Mutations in a minibinder against a putative phage tail assembly chaperone

The target is a putative phage tail assembly chaperone from Alteromonadales.

Target sequence: MKKQLTLTVQDTDYTFLVTTAAYNRLVNASPNNPSGAVIQFLESTVIADHKAALQTLMDEQPAAPQSMGEVLVKHFAPRVEVTLKK

Starting binder sequence: SKEEEKKAAQMLKNLKNFLNYIEREIKAGKQTKEYMRIILLLAKDYFGQIVALVEKMEDEGEDVKGQIKKLEKAEKHIKELEKLFKKSYGN

Computed backbone of the complex, before any changes:
């Protein structure tokens, strides 16, 4: 699965190409380095034309990665309930 | 397979440590609400990945009773953390 998602932060648009593979990498890395996994997810999925601007935003606004990551994750992988079989 | 069993065991260990970390961070209250929200969401998705792997192992004929018991403990812990998060951060 693949989705193009655009976030606007202040007056700047940041476009991401989010795939199942990228999402799975984020989830798999999260137990060991949650904040780093989110940053890597953003940097690996942003379109090339927006990468430098994204890096500047994250350097200037340290809380931006978590907020952007949350929005992308919620739109890419809406919650489904997972239950154990007995 | 033996490889799936090793992977499941490692993932269960990782999840247990992740949930313990999340609990400590909620209680400490030093992280933002947004950070705690996304990492709890990622932990639930990681749990789901383990469930999928264990179900595949079971469909292949493997004995997964031990993995299921650990998943039940993790599921209970996740539910407790959701309540704790709501209590500490308000949603």
């Amino acid at each position: 699965m693949k989705k193009q998602l655009t976030l606007t932060v202040q007056d700047t648009d940041y476009t991401f190409l989010v795939t199942t593979a990228a999402y799975n990498r984020l989830v798999n890395a999260s137990p060991n380095n949650p904040s780093g996994a989110v940053i890597q997810f953003l940097e690996s999925t942003v379109i090339a034309d927006h990468k430098a601007a994204l890096q500047t935003l994250m350097d200037e606004q340290p809380a931006a990665p978590q907020s952007m990551g949350e929005v992308l994750v919620k739109h890419f992988a809406p919650r489904v309930e997972v239950t154990l079989k007995k | 397979s033996k490889e799936e069993e090793k992977k499941a065991a490692q993932m269960l260990k990782n999840l247990k440590n992740f949930l313990n970390y999340i609990e400590r961070e909620i209680k400490a209250g030093k992280q933002t609400k947004e950070y705690m929200r996304i990492i709890l969401l990622l932990a639930k998705d990681y749990f789901g990945q383990i469930v999928a792997l264990v179900e595949k192992m079971e469909d292949e004929g493997e004995d997964v009773k031990g993995q299921i018991k650990k998943l039940e403990k993790a599921e209970k812990h996740i539910k407790e953390l959701e309540k704790l998060f709501k209590k500490s951060y308000g949603n």

All structures and binding changes described here are computational predictions, not experimental observations.

Round 1 makes the mutation I68R in the starting binder, the first parent. I68, in helix 3, only grazes target L84. With this mutation, predicted binding is comparable. R68 hydrogen-bonds to the backbone of target K85, but contacts lost elsewhere, with target V27 and V73, may offset this. The parent is kept.

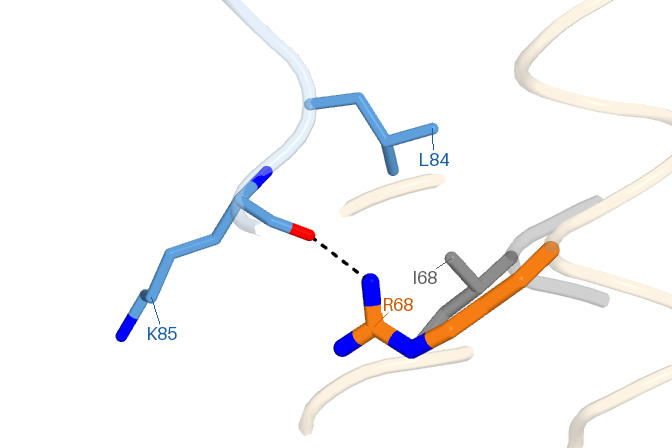
I68R beside target L84 and K85, with the old side chain gray, the new one orange and target residues blue. The close-ups each come from a single predicted structure, whose polar contacts are dashed; some don't hold up in repeat predictions, and the text doesn't count them.

Round 2 combines G48I and E55Y in helix 2, where G48 brushes target V82 and E55 rests against target K85. Introducing the pair leaves predicted affinity about the same. I48 meets V82 and Y55 hydrogen-bonds to the K85 backbone, while binder V51 loses V82, suggesting an even trade. Neither is retained.

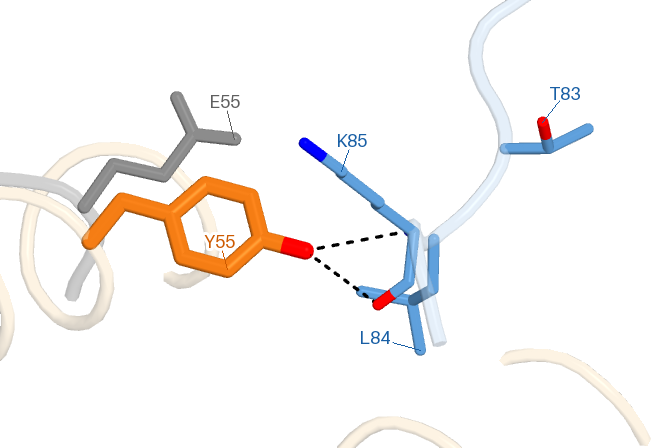
E55Y with target T83, L84 and K85.

Round 3 tests I38D and E55W. In helix 2, I38 lies against target G69 and E70, and E55 against target K85. Introduced into the parent, they produce a large loss in predicted binding and are dropped. No reliable bound structure emerges, though an aspartate facing the acidic E70 is a plausible cause.

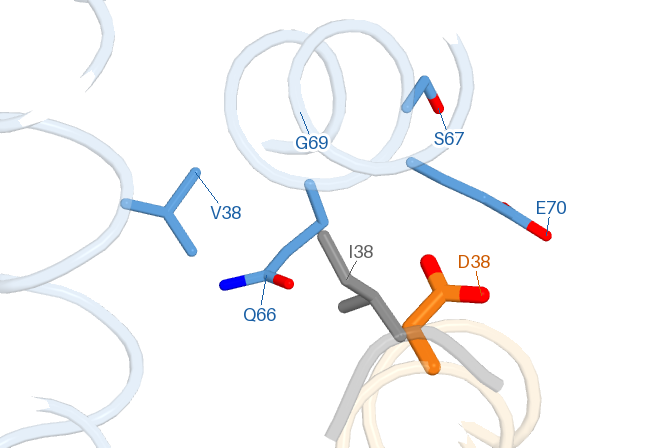
I38D with target V38, Q66, G69 and E70.

Round 4 makes E58W at a helix 2 position with no stable target contact. If this mutation is made, binding is likely to be similar. W58 only skims target K86, probably burying too little surface to matter, and the parent stands.

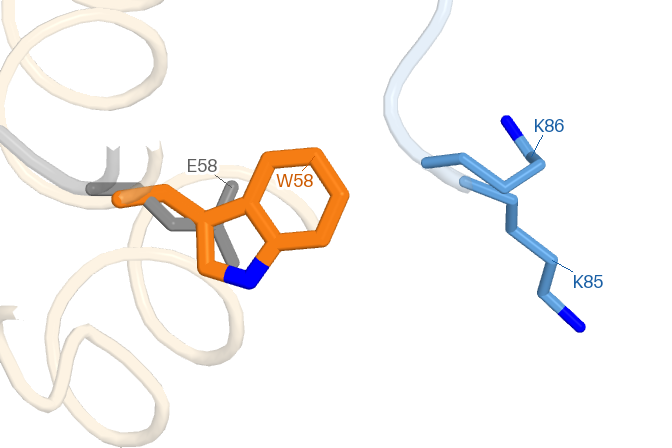
E58W with target K85 and K86.

Round 5 pairs N14D in helix 1 with E34V in helix 2. N14 rests on target P31, and E34 lightly contacts target S67 and E70. Introducing both raises predicted affinity, and this variant becomes the parent. V34 settles against target Q66, while D14 only grazes target P31 and N32. Added packing and the removal of a negative charge near E70 may help, but neither mutation is tested alone.

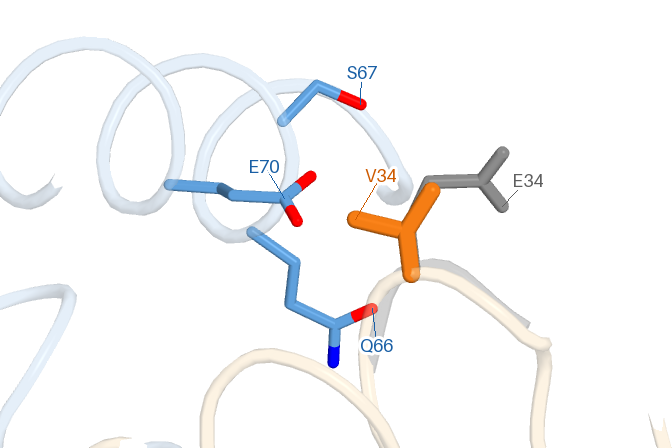
E34V with target Q66, S67 and E70.

Round 6 tries L42Y and E72W. L42, in helix 2, sits against target L26 and S30, and E72, in helix 3, against target L84. Together they produce a large loss in predicted binding and are discarded. The complex cannot be modelled with confidence, so crowding by either aromatic ring is only a conjecture.

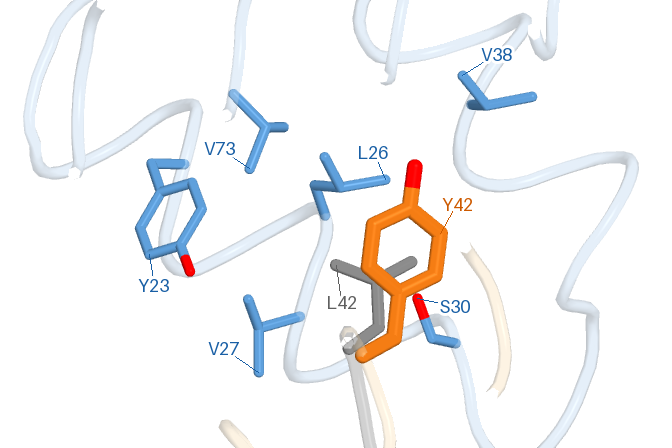
L42Y with target L26, V27, S30 and V38.

Round 7 combines K6A and I38F. K6, in helix 1, has no lasting target contact, while I38 meets target G69 and E70. With both mutations, binding is expected to be comparable. A6 stays out of contact, and F38 keeps the old neighbours while adding target V38 and Q66. The site seems to accept a larger hydrophobic group without rewarding it. The parent is unchanged.

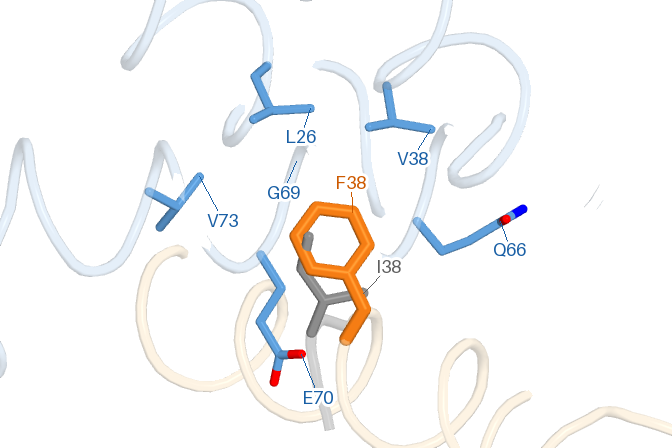
I38F with target V38, Q66, G69 and E70.

Round 8 makes L42F alone, replacing the leucine that contacts target L26 and S30. Introducing it sharply lowers predicted affinity, so leucine stays. F42 keeps both contacts and reaches target V38, and binder F47 gains contact with target V82. These contacts do not explain the loss; the rigid ring may fit poorly in a space suited to leucine.

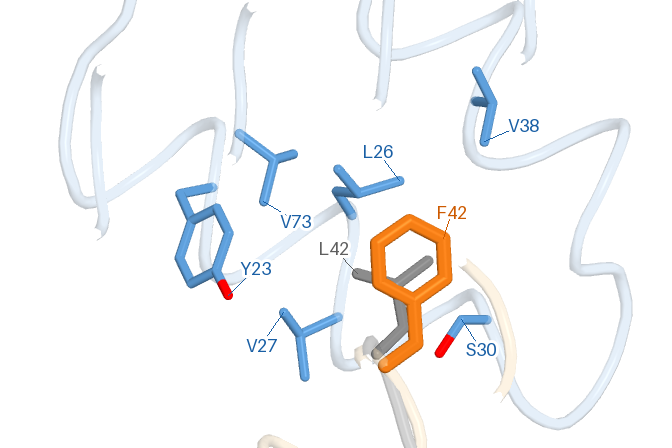
L42F with target L26, S30 and V38.

Round 9 tests I39T in helix 2, where I39 leans on target P34. Introduced into the parent, it produces a gain in predicted binding and is carried forward. T39 still touches P34, and binder Y35 now does too. The smaller side chain may let the helix seat more comfortably against the proline.

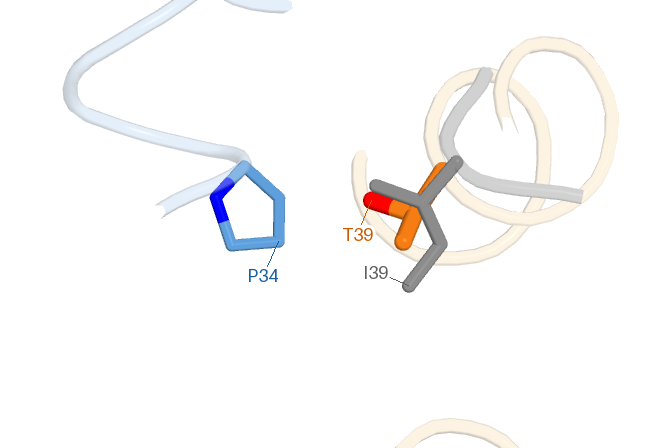
I39T with target P34.

Round 10 pairs V34Y with Q49N, both in helix 2. V34 contacts target Q66, while Q49 hydrogen-bonds to target N24 and lies against target V27. If both are made, binding is likely to be far poorer. Y34 merely brushes target Q66 and S67, and N49 loses the hydrogen bond and only grazes target V27 and N28. Tyrosine may be too bulky, asparagine too short, or both. Neither is kept.

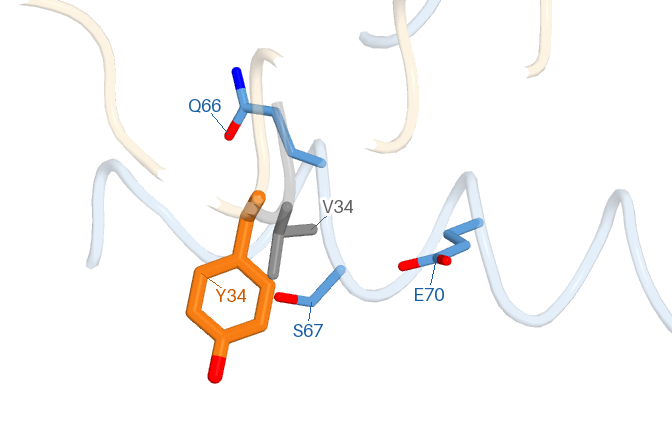
V34Y with target Q66, S67 and E70.

Round 11 tries V34S and E75V. V34 rests on target Q66, and E75, in helix 3, skims target V82, T83 and L84. Introducing the pair lowers predicted affinity, and the parent stands. S34 trades the Q66 contact for a hydrogen bond to target E70, while V75 remains peripheral. Binder D45 gains packing with target Y23, but binder Q49 loses its bond to target N24 and binder V51 leaves target V82. The losses may outweigh the new contacts.

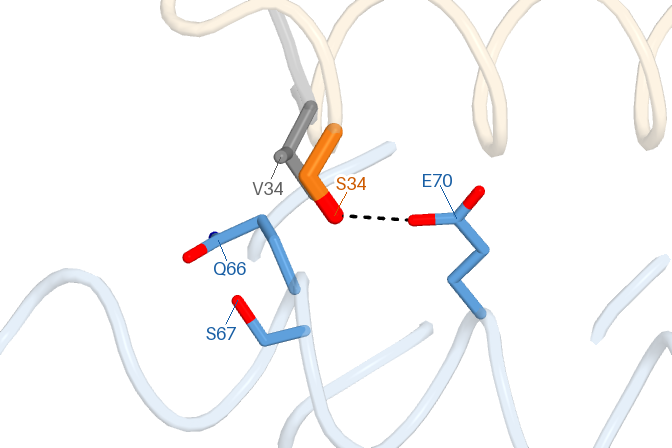
V34S with target Q66, S67 and E70.

Round 12 combines L41R and Q49F in helix 2. L41 contacts target V73 and R79, and Q49 engages target N24 and V27. In the parent, these mutations produce a gain in predicted binding, and both are carried forward. R41 keeps the leucine's contacts and hydrogen-bonds to the backbone of target A77. F49 gives up a hydrogen bond but spreads across target Y23, N24, V27 and N28, and binder R37 no longer sits near the like charge of target K74. Broader coverage of the target helix and better polar interactions could each contribute.

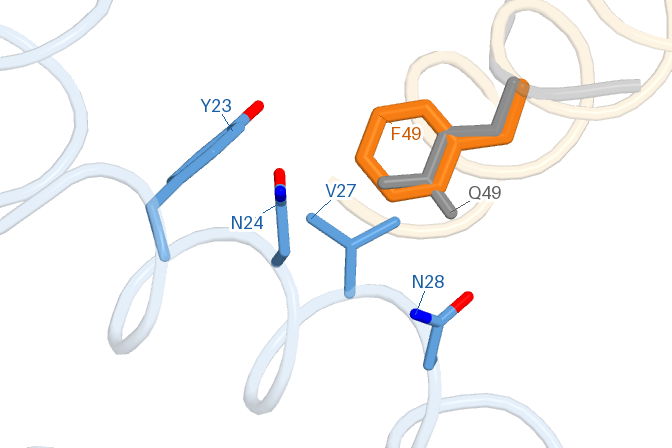
Q49F with target Y23, N24, V27 and N28.

Round 13 makes K44D in helix 2 and L71F in helix 3. K44 lies near the similarly positive target R79, and L71 touches target L84. With both made, predicted binding is comparable. D44 forms a salt bridge with R79 and F71 stays on L84, but binder R37 again approaches target K74. That repulsion, or the cost of stripping water from the paired charges, may cancel the benefit. The parent is kept.

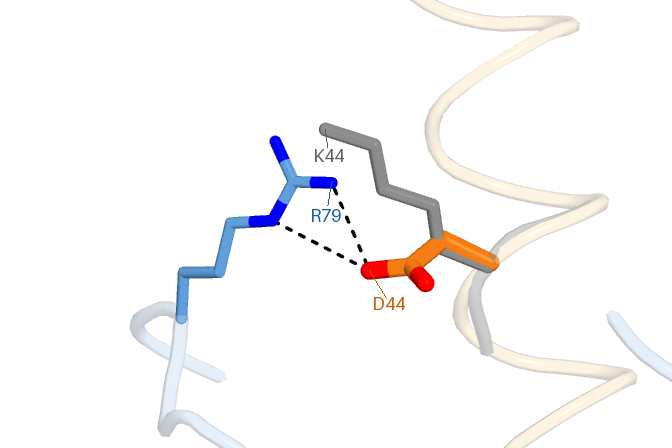
K44D with target R79.

Round 14 tests Y35S and E75G. Y35, in helix 2, lies against target S35 and Q66, while E75 brushes the target loop from V82 to L84. Introducing both roughly preserves predicted affinity, and neither is adopted. The new serine keeps only Q66, and G75 makes no stable contact. Compensation may come from binder Y21 reaching target P34 and binder K79 forming a salt bridge with target E81.

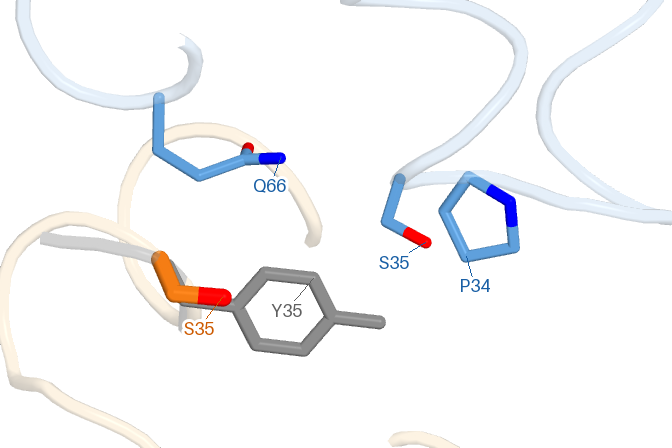
Y35S with target P34, S35 and Q66.

Round 15 pairs L42N with F47I in helix 2. L42 contacts target L26 and S30, and F47 now only grazes target V82. Introduced into the parent, they produce a large loss in predicted binding and are dropped. N42 hydrogen-bonds to S30 but loses L26, I47 has no stable partner, and binder T39 leaves target P34. A polar amide is probably a poor substitute for leucine's hydrophobic packing, although F47I may share the blame.

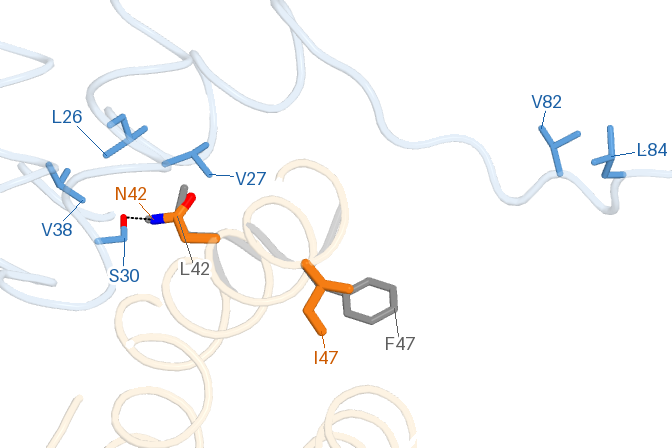
L42N and F47I with target L26, S30, V82 and L84.

Round 16 makes D14S and R41L. D14 skims target P31, while R41 contacts target V73 and R79 and bonds to the backbone of target A77. If both are made, binding is likely to be comparable, so the parent stays. S14 remains marginal, and L41 keeps only R79. Arginine thus appears dispensable, which points toward Q49F as the main contributor in round 12, unless D14S masks a loss.

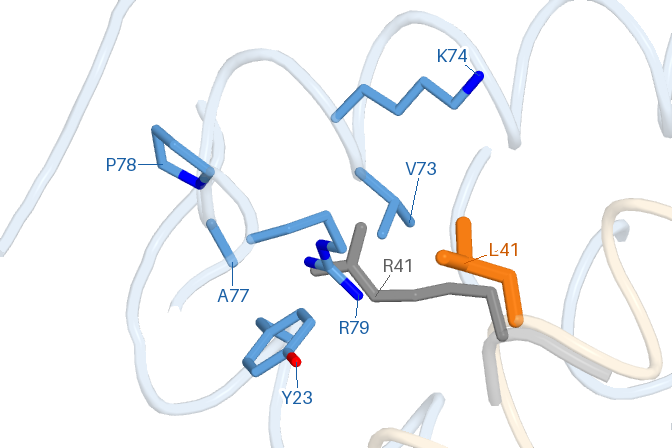
R41L with target V73, A77 and R79.

Round 17 tries E55W and L71V. E55 now only brushes target K85, and L71 rests on target L84. Introducing them leaves predicted affinity little changed, and neither is retained. W55 finds no lasting contact, and V71 still reaches L84, though binder E72 no longer does. Like round 13, this suggests that the target loop tolerates hydrophobic partners of different sizes.

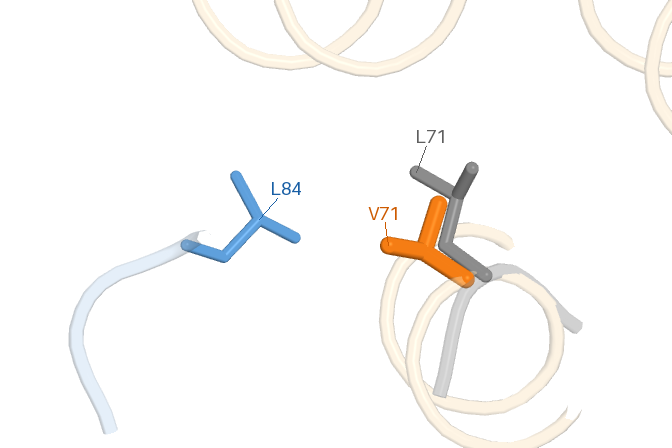
L71V with target L84.

Round 18 combines D14M and Y35F. D14 grazes target P31, and Y35 contacts target S35 and Q66. In the parent, they produce no net change in predicted binding and are not adopted. M14 lies more closely against P31, and F35 keeps both contacts, suggesting that the tyrosine hydroxyl adds little.

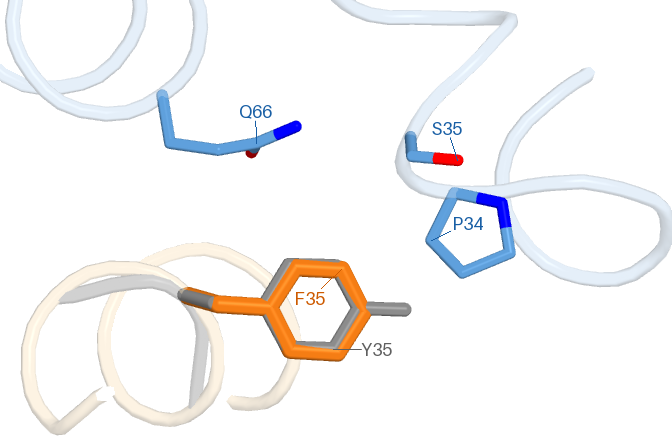
Y35F with target P34, S35 and Q66.

The best design is the parent from round 12, carrying N14D, E34V, I39T, L41R and Q49F. It is predicted to bind far better than the start, and its interface is modelled with confidence.

Final binder sequence: SKEEEKKAAQMLKDLKNFLNYIEREIKAGKQTKVYMRITLRLAKDYFGFIVALVEKMEDEGEDVKGQIKKLEKAEKHIKELEKLFKKSYGN

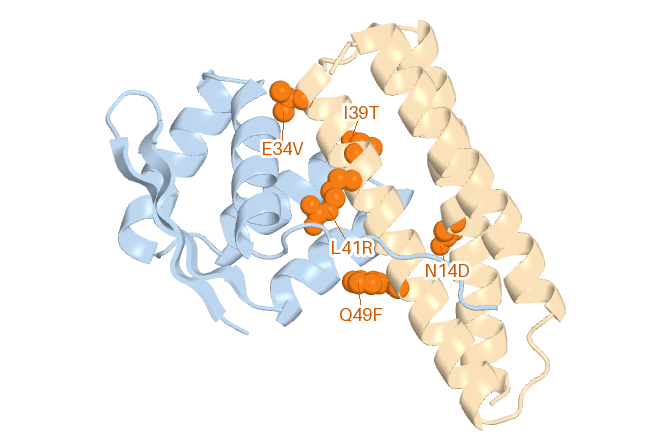
The final complex, with the target pale blue, the binder pale orange and side chains that differ from the start as orange spheres.

The predictions favor a binder that lays helix 2 across the target's helices. They prefer leucine at binder position 42, against target L26 and S30, and threonine over isoleucine at 39, against target P34. Position 38 accepts either isoleucine or phenylalanine. Paired mutations suggest a compact hydrophobic residue such as valine at 34 and a broad aromatic one at 49, with either arginine or leucine at 41. Binder F18 and Y46 flank target P31, binder R37 forms a salt bridge with target E70, and binder D45 hydrogen-bonds to target Y23, although none of these is varied.

The predictions disfavor phenylalanine at binder position 42 and, with the uncertainty of paired mutations, tyrosine or asparagine there, aspartate at 38, tyrosine or serine at 34, and asparagine at 49. Binder positions 14, 35 and 71 appear permissive, and extra hydrogen bonds or salt bridges to the target's terminal loop bring no clear predicted gain.